The target is a lipoprotein, or possibly one domain of it.

Target sequence: MLPNKICPRLFFALALLGAALPAPASAQTLKSGEVAVLASYYEIRGSDCLPLRAPRVTITQPPRLGKANIMQTRGQTTGSGRCAYKAVPISQVVYQADRPGDDVLAWEVKYQDKALGTRRYSATVGVTPAP

Starting binder sequence: SEEIERELRRLLREFRALVRADQDEALEEERAEIGQLEQTAQLSVESGIPEETLRLGVAILRSALERYRRAIAEARAARARQ

Backbone model:
């Protein structure tokens, strides 16, 4: 029997080609008290793989049953192209589940590349009680 | 701090032990997610990220490992029902 569900995963936006629409976070499920990265963003210049500052991320619709934070840190580029495996600044959308129920949040990502501009995303999170 | 780095190393050892114990191909994406979080956490420690941000990184990894343990248990239960 094959599973009918595709588990939601962390979606990394590749800044160079940065055209990835967010896959809608299919049912992201957490228990109360758990913390997850909903999305991570970086920007790298494709011509020479120069890491740029992370895109600016702003919460536009805060969650009601948890807390969202934008975490500024460093990570590694993904994919298999010639800019893969580079250390870069990243911005992460971090969700902490507090109360059970169905939650929703939204954010904007402002890229330095004008062709990418400002992108808008949302997520739903199902929160179940802790054991 | 040294406490945060010790906790991170402990969590990384736990992840590696779980991966060695269960290589279910259905969970490859879950393992990849934790691997990316591991790389982020290690780079964050090396990059002088503020302590409060590192604590959040530890909480993220801890939660991911708990979810991974549940995924393993669910996969094993599903196989047992077949």
């Amino acid at each position: 029997m094959l599973p009918n569900k595709i588990c939601p995963r962390l979606f990394f936006a590749l800044a160079l080609l940065g055209a990835a629409l967010p896959a809608p976070a299919s049912a992201q499920t957490l228990k109360s008290g758990e913390v997850a990265v909903l999305a991570s963003y970086y920007e790298i210049r494709g011509s020479d793989c120069l890491p740029l500052r992370a895109p600016r991320v702003t919460i536009t619709q805060p969650p009601r049953l948890g807390k969202a934070n934008i975490m500024q840190t460093r990570g590694q580029t993904t994919g298999s192209g010639r800019c893969a495996y580079k250390a870069v600044p990243i911005s992460q959308v971090v969700y902490q589940a507090d109360r059970p129920g169905d939650d929703v949040l939204a954010w904007e990502v402002k890229y330095q590349d004008k062709a990418l501009g400002t992108r808008r995303y949302s997520a739903t999170v199902g929160v179940t009680p802790a054991p | 701090s040294e406490e945060i780095e010790r906790e991170l190393r402990r969590l990384l050892r736990e992840f590696r032990a779980l991966v060695r114990a269960d290589q279910d191909e259905a969970l490859e994406e879950e393992r990849a997610e934790i691997g990316q979080l591991e790389q982020t956490a290690q780079l964050s420690v090396e990059s002088g990220i503020p302590e409060e941000t590192l604590r959040l990184g530890v909480a993220i990894l801890r939660s991911a490992l708990e979810r991974y343990r549940r995924a393993i248990a669910e996969a094993r239960a599903a196989r047992a029902r077949q």

Every structure and effect described here rests on a computer model's assessment of the interface, not on measurement.

The first variant is E33Y+S47Q+I60L+R70W. In the starting binder, E33 grazes target R9 and L10, S47 hydrogen-bonds to target R74, I60 rests on target V37, M71 and V94, and R70 forms a salt bridge with target E34. With these substitutions, predicted binding weakens sharply. No reliable complex emerges, though losing the bridge and reshaping a hydrophobic contact are plausible causes. The starting design remains the incumbent, on which variants are built until one beats it.

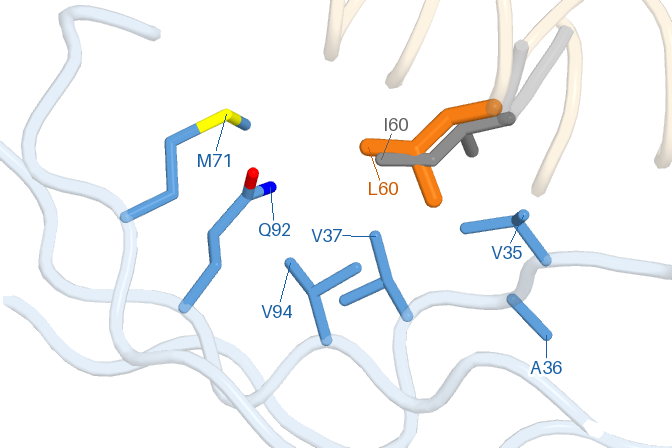
Binder I60L near target V37, M71 and V94, with the old side chain gray, the new one orange and target residues blue. In every panel, a dashed line is a polar contact in that particular model; only those that persist from model to model count as bonds in the text.

In L37V+Q39L+T53I, binder L37 and Q39 start out brushing target V37 and Q76 respectively, while T53 lies against target M71. Following these changes, the binder is predicted to bind less tightly. L39 settles against target Q76 and I53 keeps the methionine contact, but V37 loses touch and binder E66 sits near target E34. Repulsion between those acids may contribute.

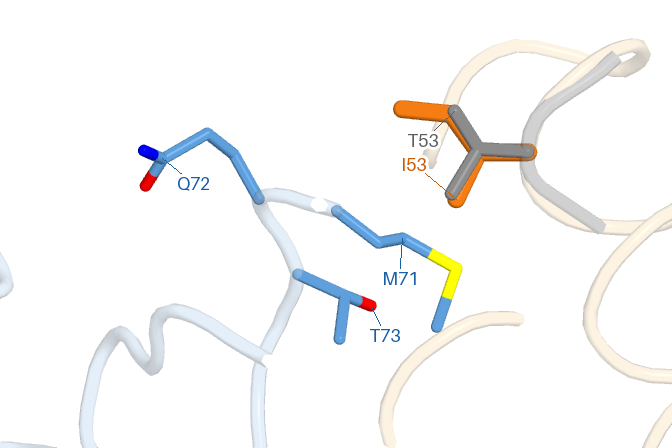
Binder T53I beside target M71, Q72 and T73.

E29V+E33S+E66D+Q82S alters the binder's free end and three glutamates that skim target C7, R9, L10 and E34. After these substitutions, modelled affinity is about level with the incumbent's. V29, S33 and S82 make no lasting contact, and D66 keeps a negative charge near target E34, suggesting that the replaced side chains contribute little.

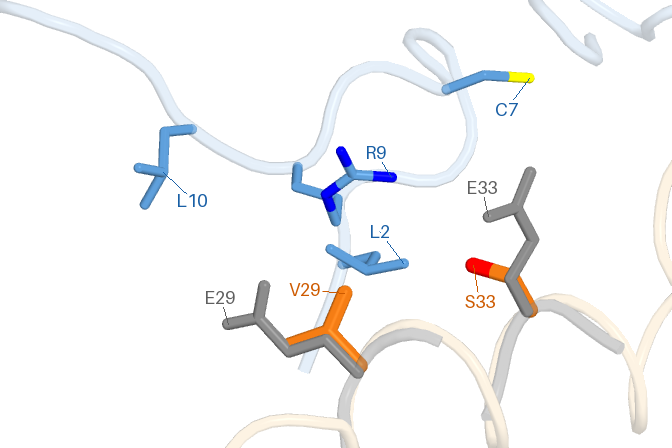
Binder E29V+E33S with target C7, R9 and L10.

T40M+I49T+S63H changes binder T40, lightly touching target T73 to G75, I90 and Q92; I49, against target T73; and S63, hydrogen-bonded to the backbone of target V35. With this set, computed binding weakens greatly. The binder cannot be placed with confidence, perhaps because methionine and histidine crowd sites that held small residues.

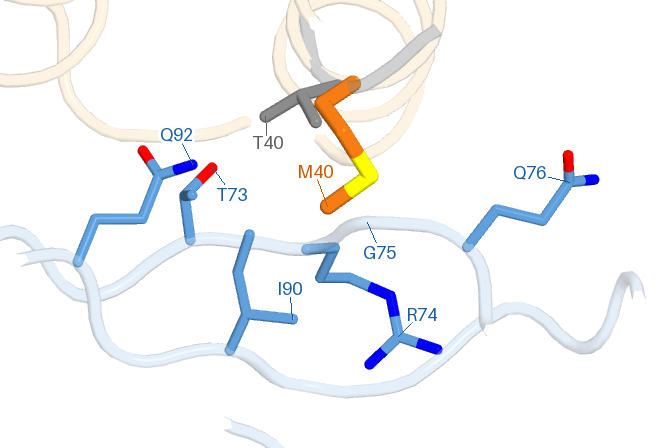
Binder T40M, overlaid on the incumbent's pose, near target T73, I90 and Q92.

In L43T+T53Q+R67H, binder L43 initially covers target R74, G75 and Q76, and T53 meets target M71. Binder R67 lies along target L30 and E34 and hydrogen-bonds to the V35 backbone. Following these substitutions, the binder is expected to bind far less tightly. Its placement is uncertain; histidine probably lacks arginine's reach, and threonine offers less nonpolar surface than leucine.

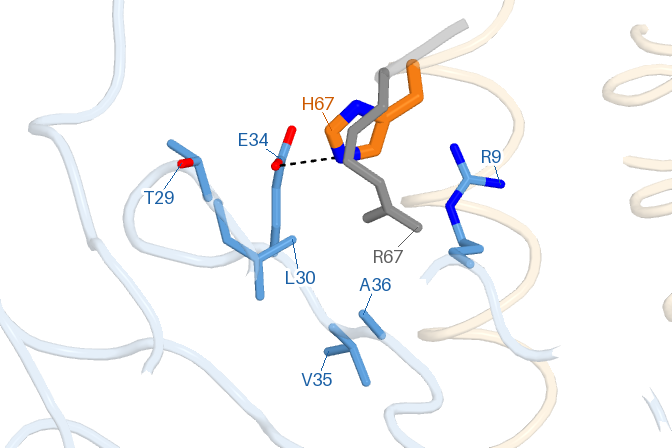
Binder R67H with target L30, E34 and V35.

T40E+I60L+R67D revisits binder T40 near target T73, I60 on the hydrophobic patch around target V94, and R67 beside target E34. After these changes, the binder shows a large predicted loss in affinity. No dependable arrangement is found. Aspartate could repel target E34, although the other substitutions may also matter.

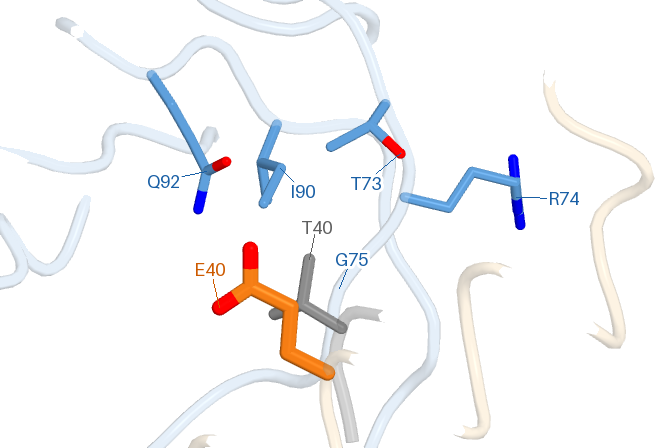
Binder T40E, overlaid on the incumbent's pose, among target T73, R74 and Q92.

L37H+L43A+I49L+S63A replaces binder residues touching, respectively, target V37, R74 to Q76, T73, and E34 and V35. With this combination, predicted binding holds steady. In the same order, the new residues meet target V37, R74, T73 and V35. The serine's hydrogen bond is gone, as is the packing of binder S47 on target R74 and of binder I60 on target M71. These contacts may be dispensable, or the closer fit of H37 may compensate.

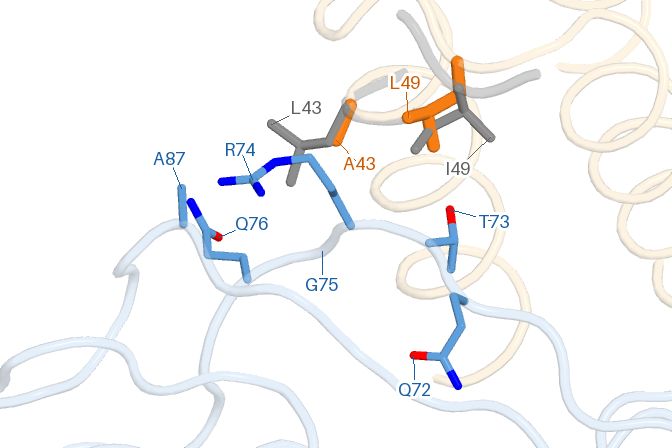
Binder L43A+I49L along target T73, R74, G75 and Q76.

In E33L+L43N+T53M+L56I, binder E33 begins at the fringe of target R9, L43 on target R74 to Q76, and T53 and L56 on target M71, with L56 also reaching target V94. Following these substitutions, the modelled binder holds the target much less tightly. There is no trustworthy pose to inspect, but a polar residue at 43 or altered shapes around the methionine could spoil the packing.

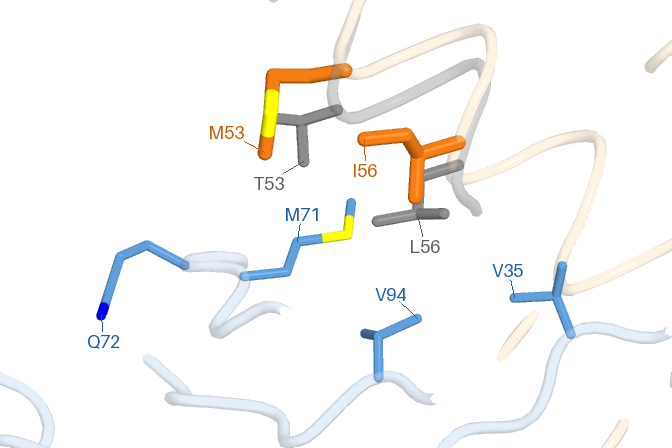
Binder T53M+L56I around target M71 and V94.

T40A+T53N+L65I affects binder T40, loosely against the strand carrying target T73; T53, on target M71; and L65, which has no stable contact. After these changes, computed affinity falls below the incumbent's. A40 and N53 only graze the target, and binder L43, S47 and I49 lose packing along target T73 to G75. One or both threonines may help seat their neighbours.

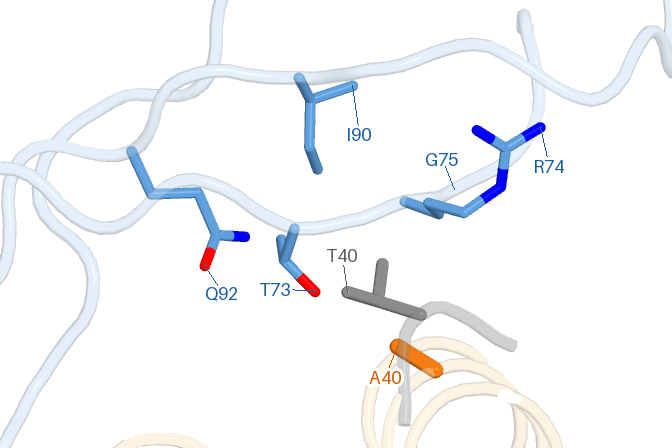
Binder T40A facing target T73, R74 and G75.

In A32E+S47A+A59Q, binder A32 starts clear of the target, S47 hydrogen-bonds to target R74, and A59 just reaches target V35. With these substitutions, predicted binding improves, and this variant becomes the incumbent. A47 still lies against target R74, whose backbone gains a hydrogen bond with binder S44. Q59 packs against target V35, E32 stays free, and binder S63 loses its packing on target E34. Closer seating around the arginine or glutamine's longer reach could explain the gain.

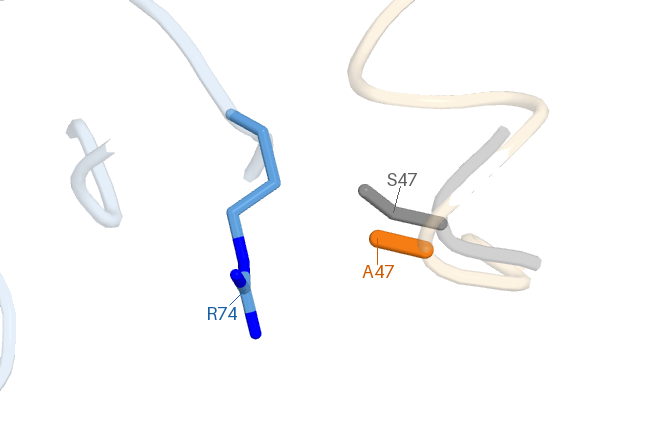
Binder S47A next to target R74.

E29I+E30Y+L43Y+R67A replaces two binder glutamates that skim target C7 and R9, along with L43 on target R74 and G75, and R67, now salt-bridged to target E34. Following these changes, far looser binding is predicted. No convincing complex forms. Alanine cannot reproduce arginine's polar bonds, and tyrosine may be too bulky at 43.

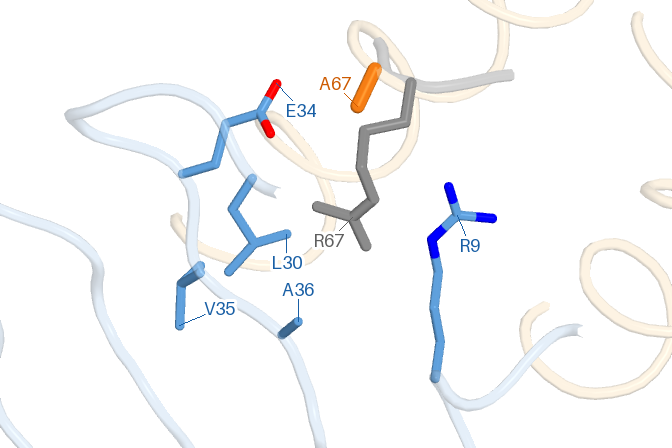
Binder R67A, overlaid on the incumbent's pose, near target L30, E34 and V35.

S44R+A47L+R67L changes binder S44, hydrogen-bonded to target T73 and R74; A47, against target R74; and R67, paired with target E34. After these substitutions, expected affinity drops steeply. The binding geometry is unresolved, but the variant removes a salt bridge and brings bulk and positive charge toward a target arginine, any of which could hurt.

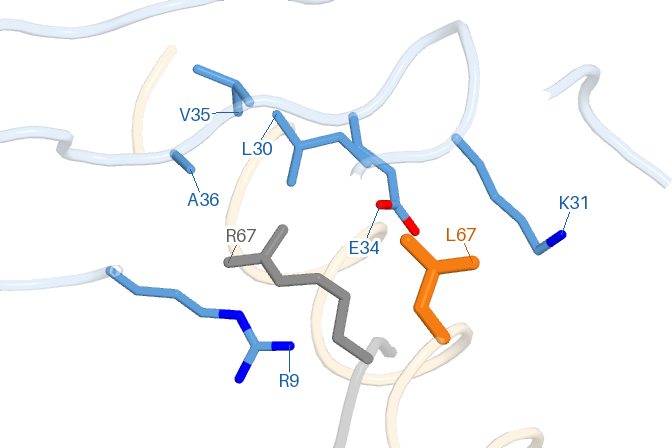
Binder R67L, overlaid on the incumbent's pose, with target L30, K31 and E34.

In L12G+D22N+E38I+G57L, only binder G57 begins in contact, faintly, with target M71. With this set, modelled binding improves, and all four substitutions pass into the new incumbent. L57 spans target M71 and T73. Binder T40 gains packing on target T73 and binder S63 on target E34, while binder S44 and I49 let go of target T73, and binder E33 of target R9. Leucine probably fills space left empty by glycine and may steady its helix, though its effect is not isolated.

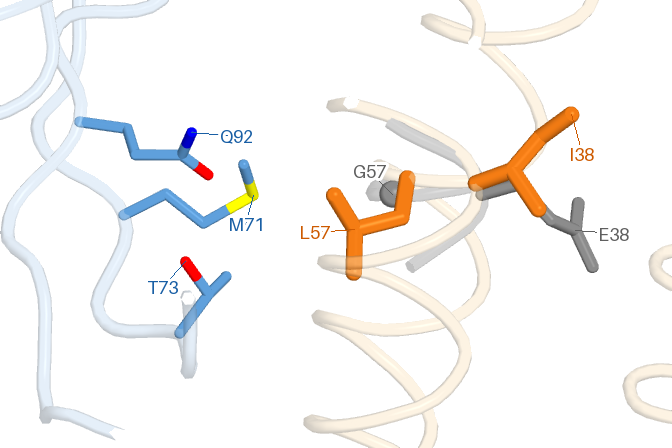
Binder E38I+G57L with target M71, T73 and Q92.

E32G+Q36W+I60W+R67K alters two binder positions without lasting contacts, plus I60, nestled among target V35, V37, M71 and V94, and R67, bridged to target E34. Following these substitutions, the binder is predicted to bind much less tightly. It finds no reliable placement. Tryptophan may overfill the hydrophobic patch, and lysine keeps arginine's charge but not its hydrogen-bonding geometry.

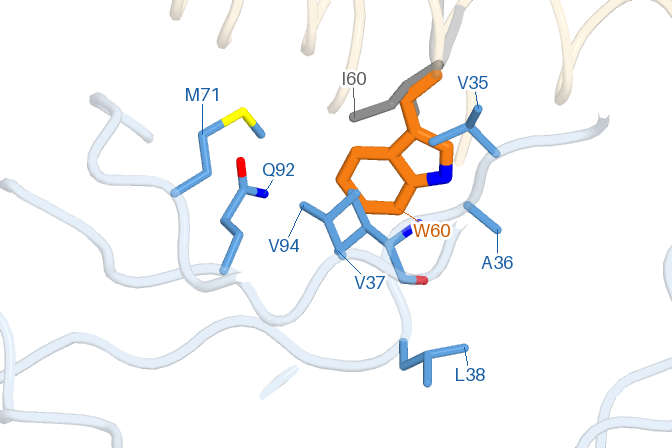
Binder I60W, overlaid on the incumbent's pose, among target V35, V37, M71 and V94.

In E32R+T40A+L43E+I49G, binder E32 is initially free, T40 rests on target T73, L43 on target R74 to Q76, and I49 on target R74. After these changes, the binder shows a large computed loss in affinity. It shifts position: R32 and G49 make no stable contact, A40 and E43 only brush target R74, and binder Q39 and S44 lose their hydrogen bonds to the target. Stripping nonpolar surface from this side likely loosens the fit.

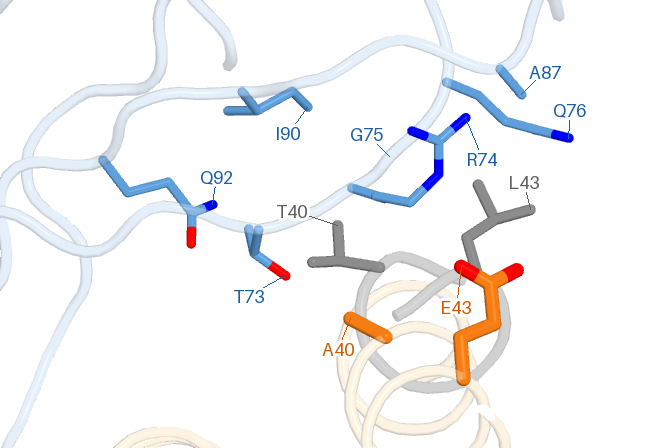
Binder T40A+L43E along target T73, R74, G75 and Q76.

Q36F+T40V+L56W+L57M involves binder Q36, currently without a partner; T40, on target T73; and L56 and L57, which share target M71. With these substitutions, predicted binding weakens drastically. No pose is dependable enough to show why, but tryptophan may be too large at 56, and valine removes the hydroxyl at 40.

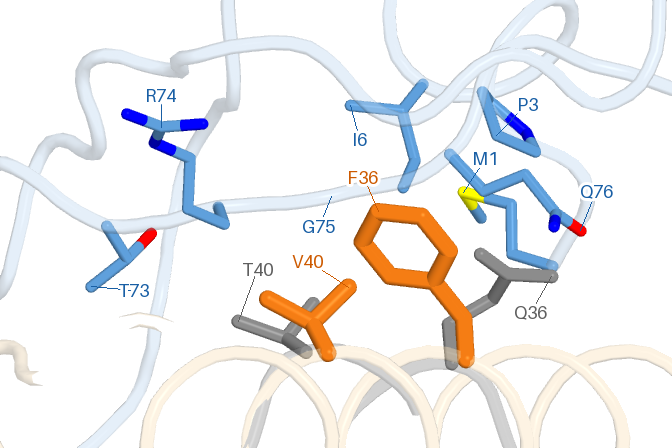
Binder Q36F+T40V, overlaid on the incumbent's pose, near target P3, I6, T73 and R74.

E32W+Q36A+L43E+S63T changes two non-contacting binder residues, together with L43 on target R74 to Q76 and S63, bonded to the backbone of target V35. Following these changes, a far weaker hold on the target is expected. The complex is poorly defined. Glutamate may be a poor substitute for leucine's packing, and threonine's extra methyl could crowd the target backbone.

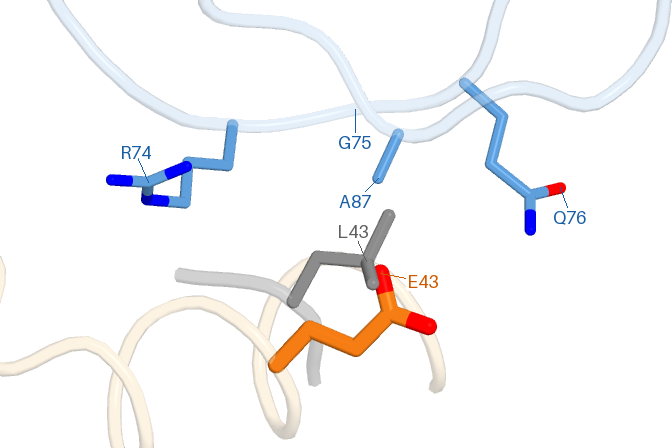
Binder L43E beside target R74, G75, Q76 and A87.

In E32R+S44N+L57Q, binder E32 starts unengaged, S44 bonds to the backbone of target R74, and L57 covers target M71 and T73. After these substitutions, modelled affinity is lower than the incumbent's. R32 stays free and N44 keeps the backbone bond, but Q57 retains only the methionine contact, and binder Q39, T40 and A47 lose packing. This fits a preference for leucine at 57, although the larger residue at 44 could also disturb the fit.

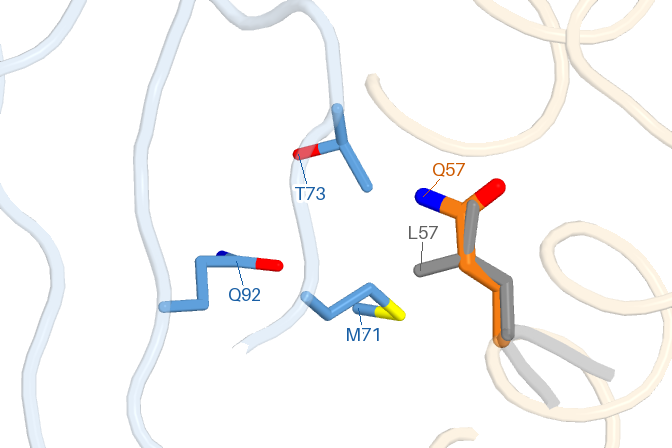
Binder L57Q with target M71, T73 and Q92.

Q39A+Q42Y+R69Q replaces binder Q39, which packs against and hydrogen-bonds to target Q76, and two residues with no persistent contact. With these substitutions, predicted binding holds steady, and the incumbent stays. A39 scarcely reaches target Q76, while Y42 and Q69 remain free. Binder R67 regains its bond to the backbone of target V35, but target E34 loses binder S63 and has binder E66 nearby. The glutamine's hydrogen bond appears dispensable, unless these shifts offset its loss.

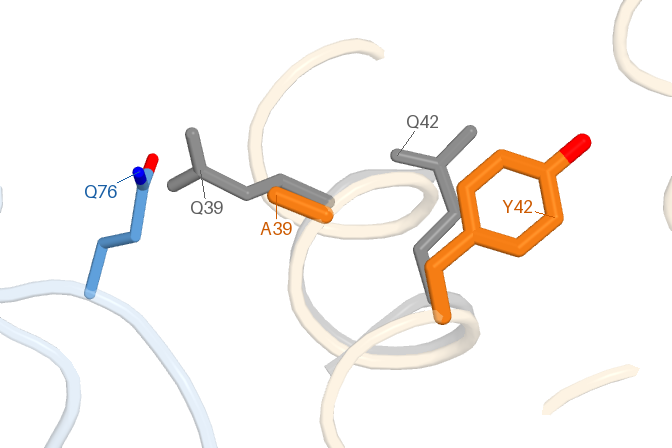
Binder Q39A+Q42Y near target Q76.

The best design combines A32E+S47A+A59Q with L12G+D22N+E38I+G57L. Its interface is modelled with confidence, and it is predicted to bind far better than the starting design.

Final binder sequence: SEEIERELRRLGREFRALVRANQDEALEEEREEIGQLIQTAQLSVEAGIPEETLRLLVQILRSALERYRRAIAEARAARARQ

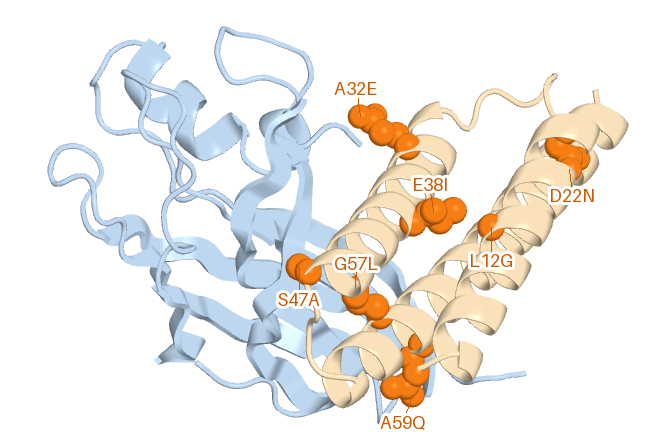
The whole final complex, with the target pale blue, the binder pale orange and side chains that differ from the start as orange spheres.

The predictions favor a binder that lays two helices across the target's strands, with medium-sized aliphatic side chains at the centre. Binder L56, L57 and I60 together cover target V35, V37, M71, T73 and V94, flanked by binder T40 and T53, whose replacements all occur in poorer variants. At one end, binder R67 and R70 supply long, positive side chains for target E34, and a small residue at 63 fits against target V35. At the other, small S44 and A47 and nonpolar L43 and I49 of the binder follow target R74 to Q76. Alanine at binder 39, 43 or 63 and leucine at 49 are tolerated in the combinations tried.

Because substitutions always come in groups, these preferences are inferences. The predictions argue against replacing binder R67, putting tryptophan at 56 or 60, placing polar or charged residues at 43 or glutamine at 57, enlarging 47 or 63, and shrinking 49.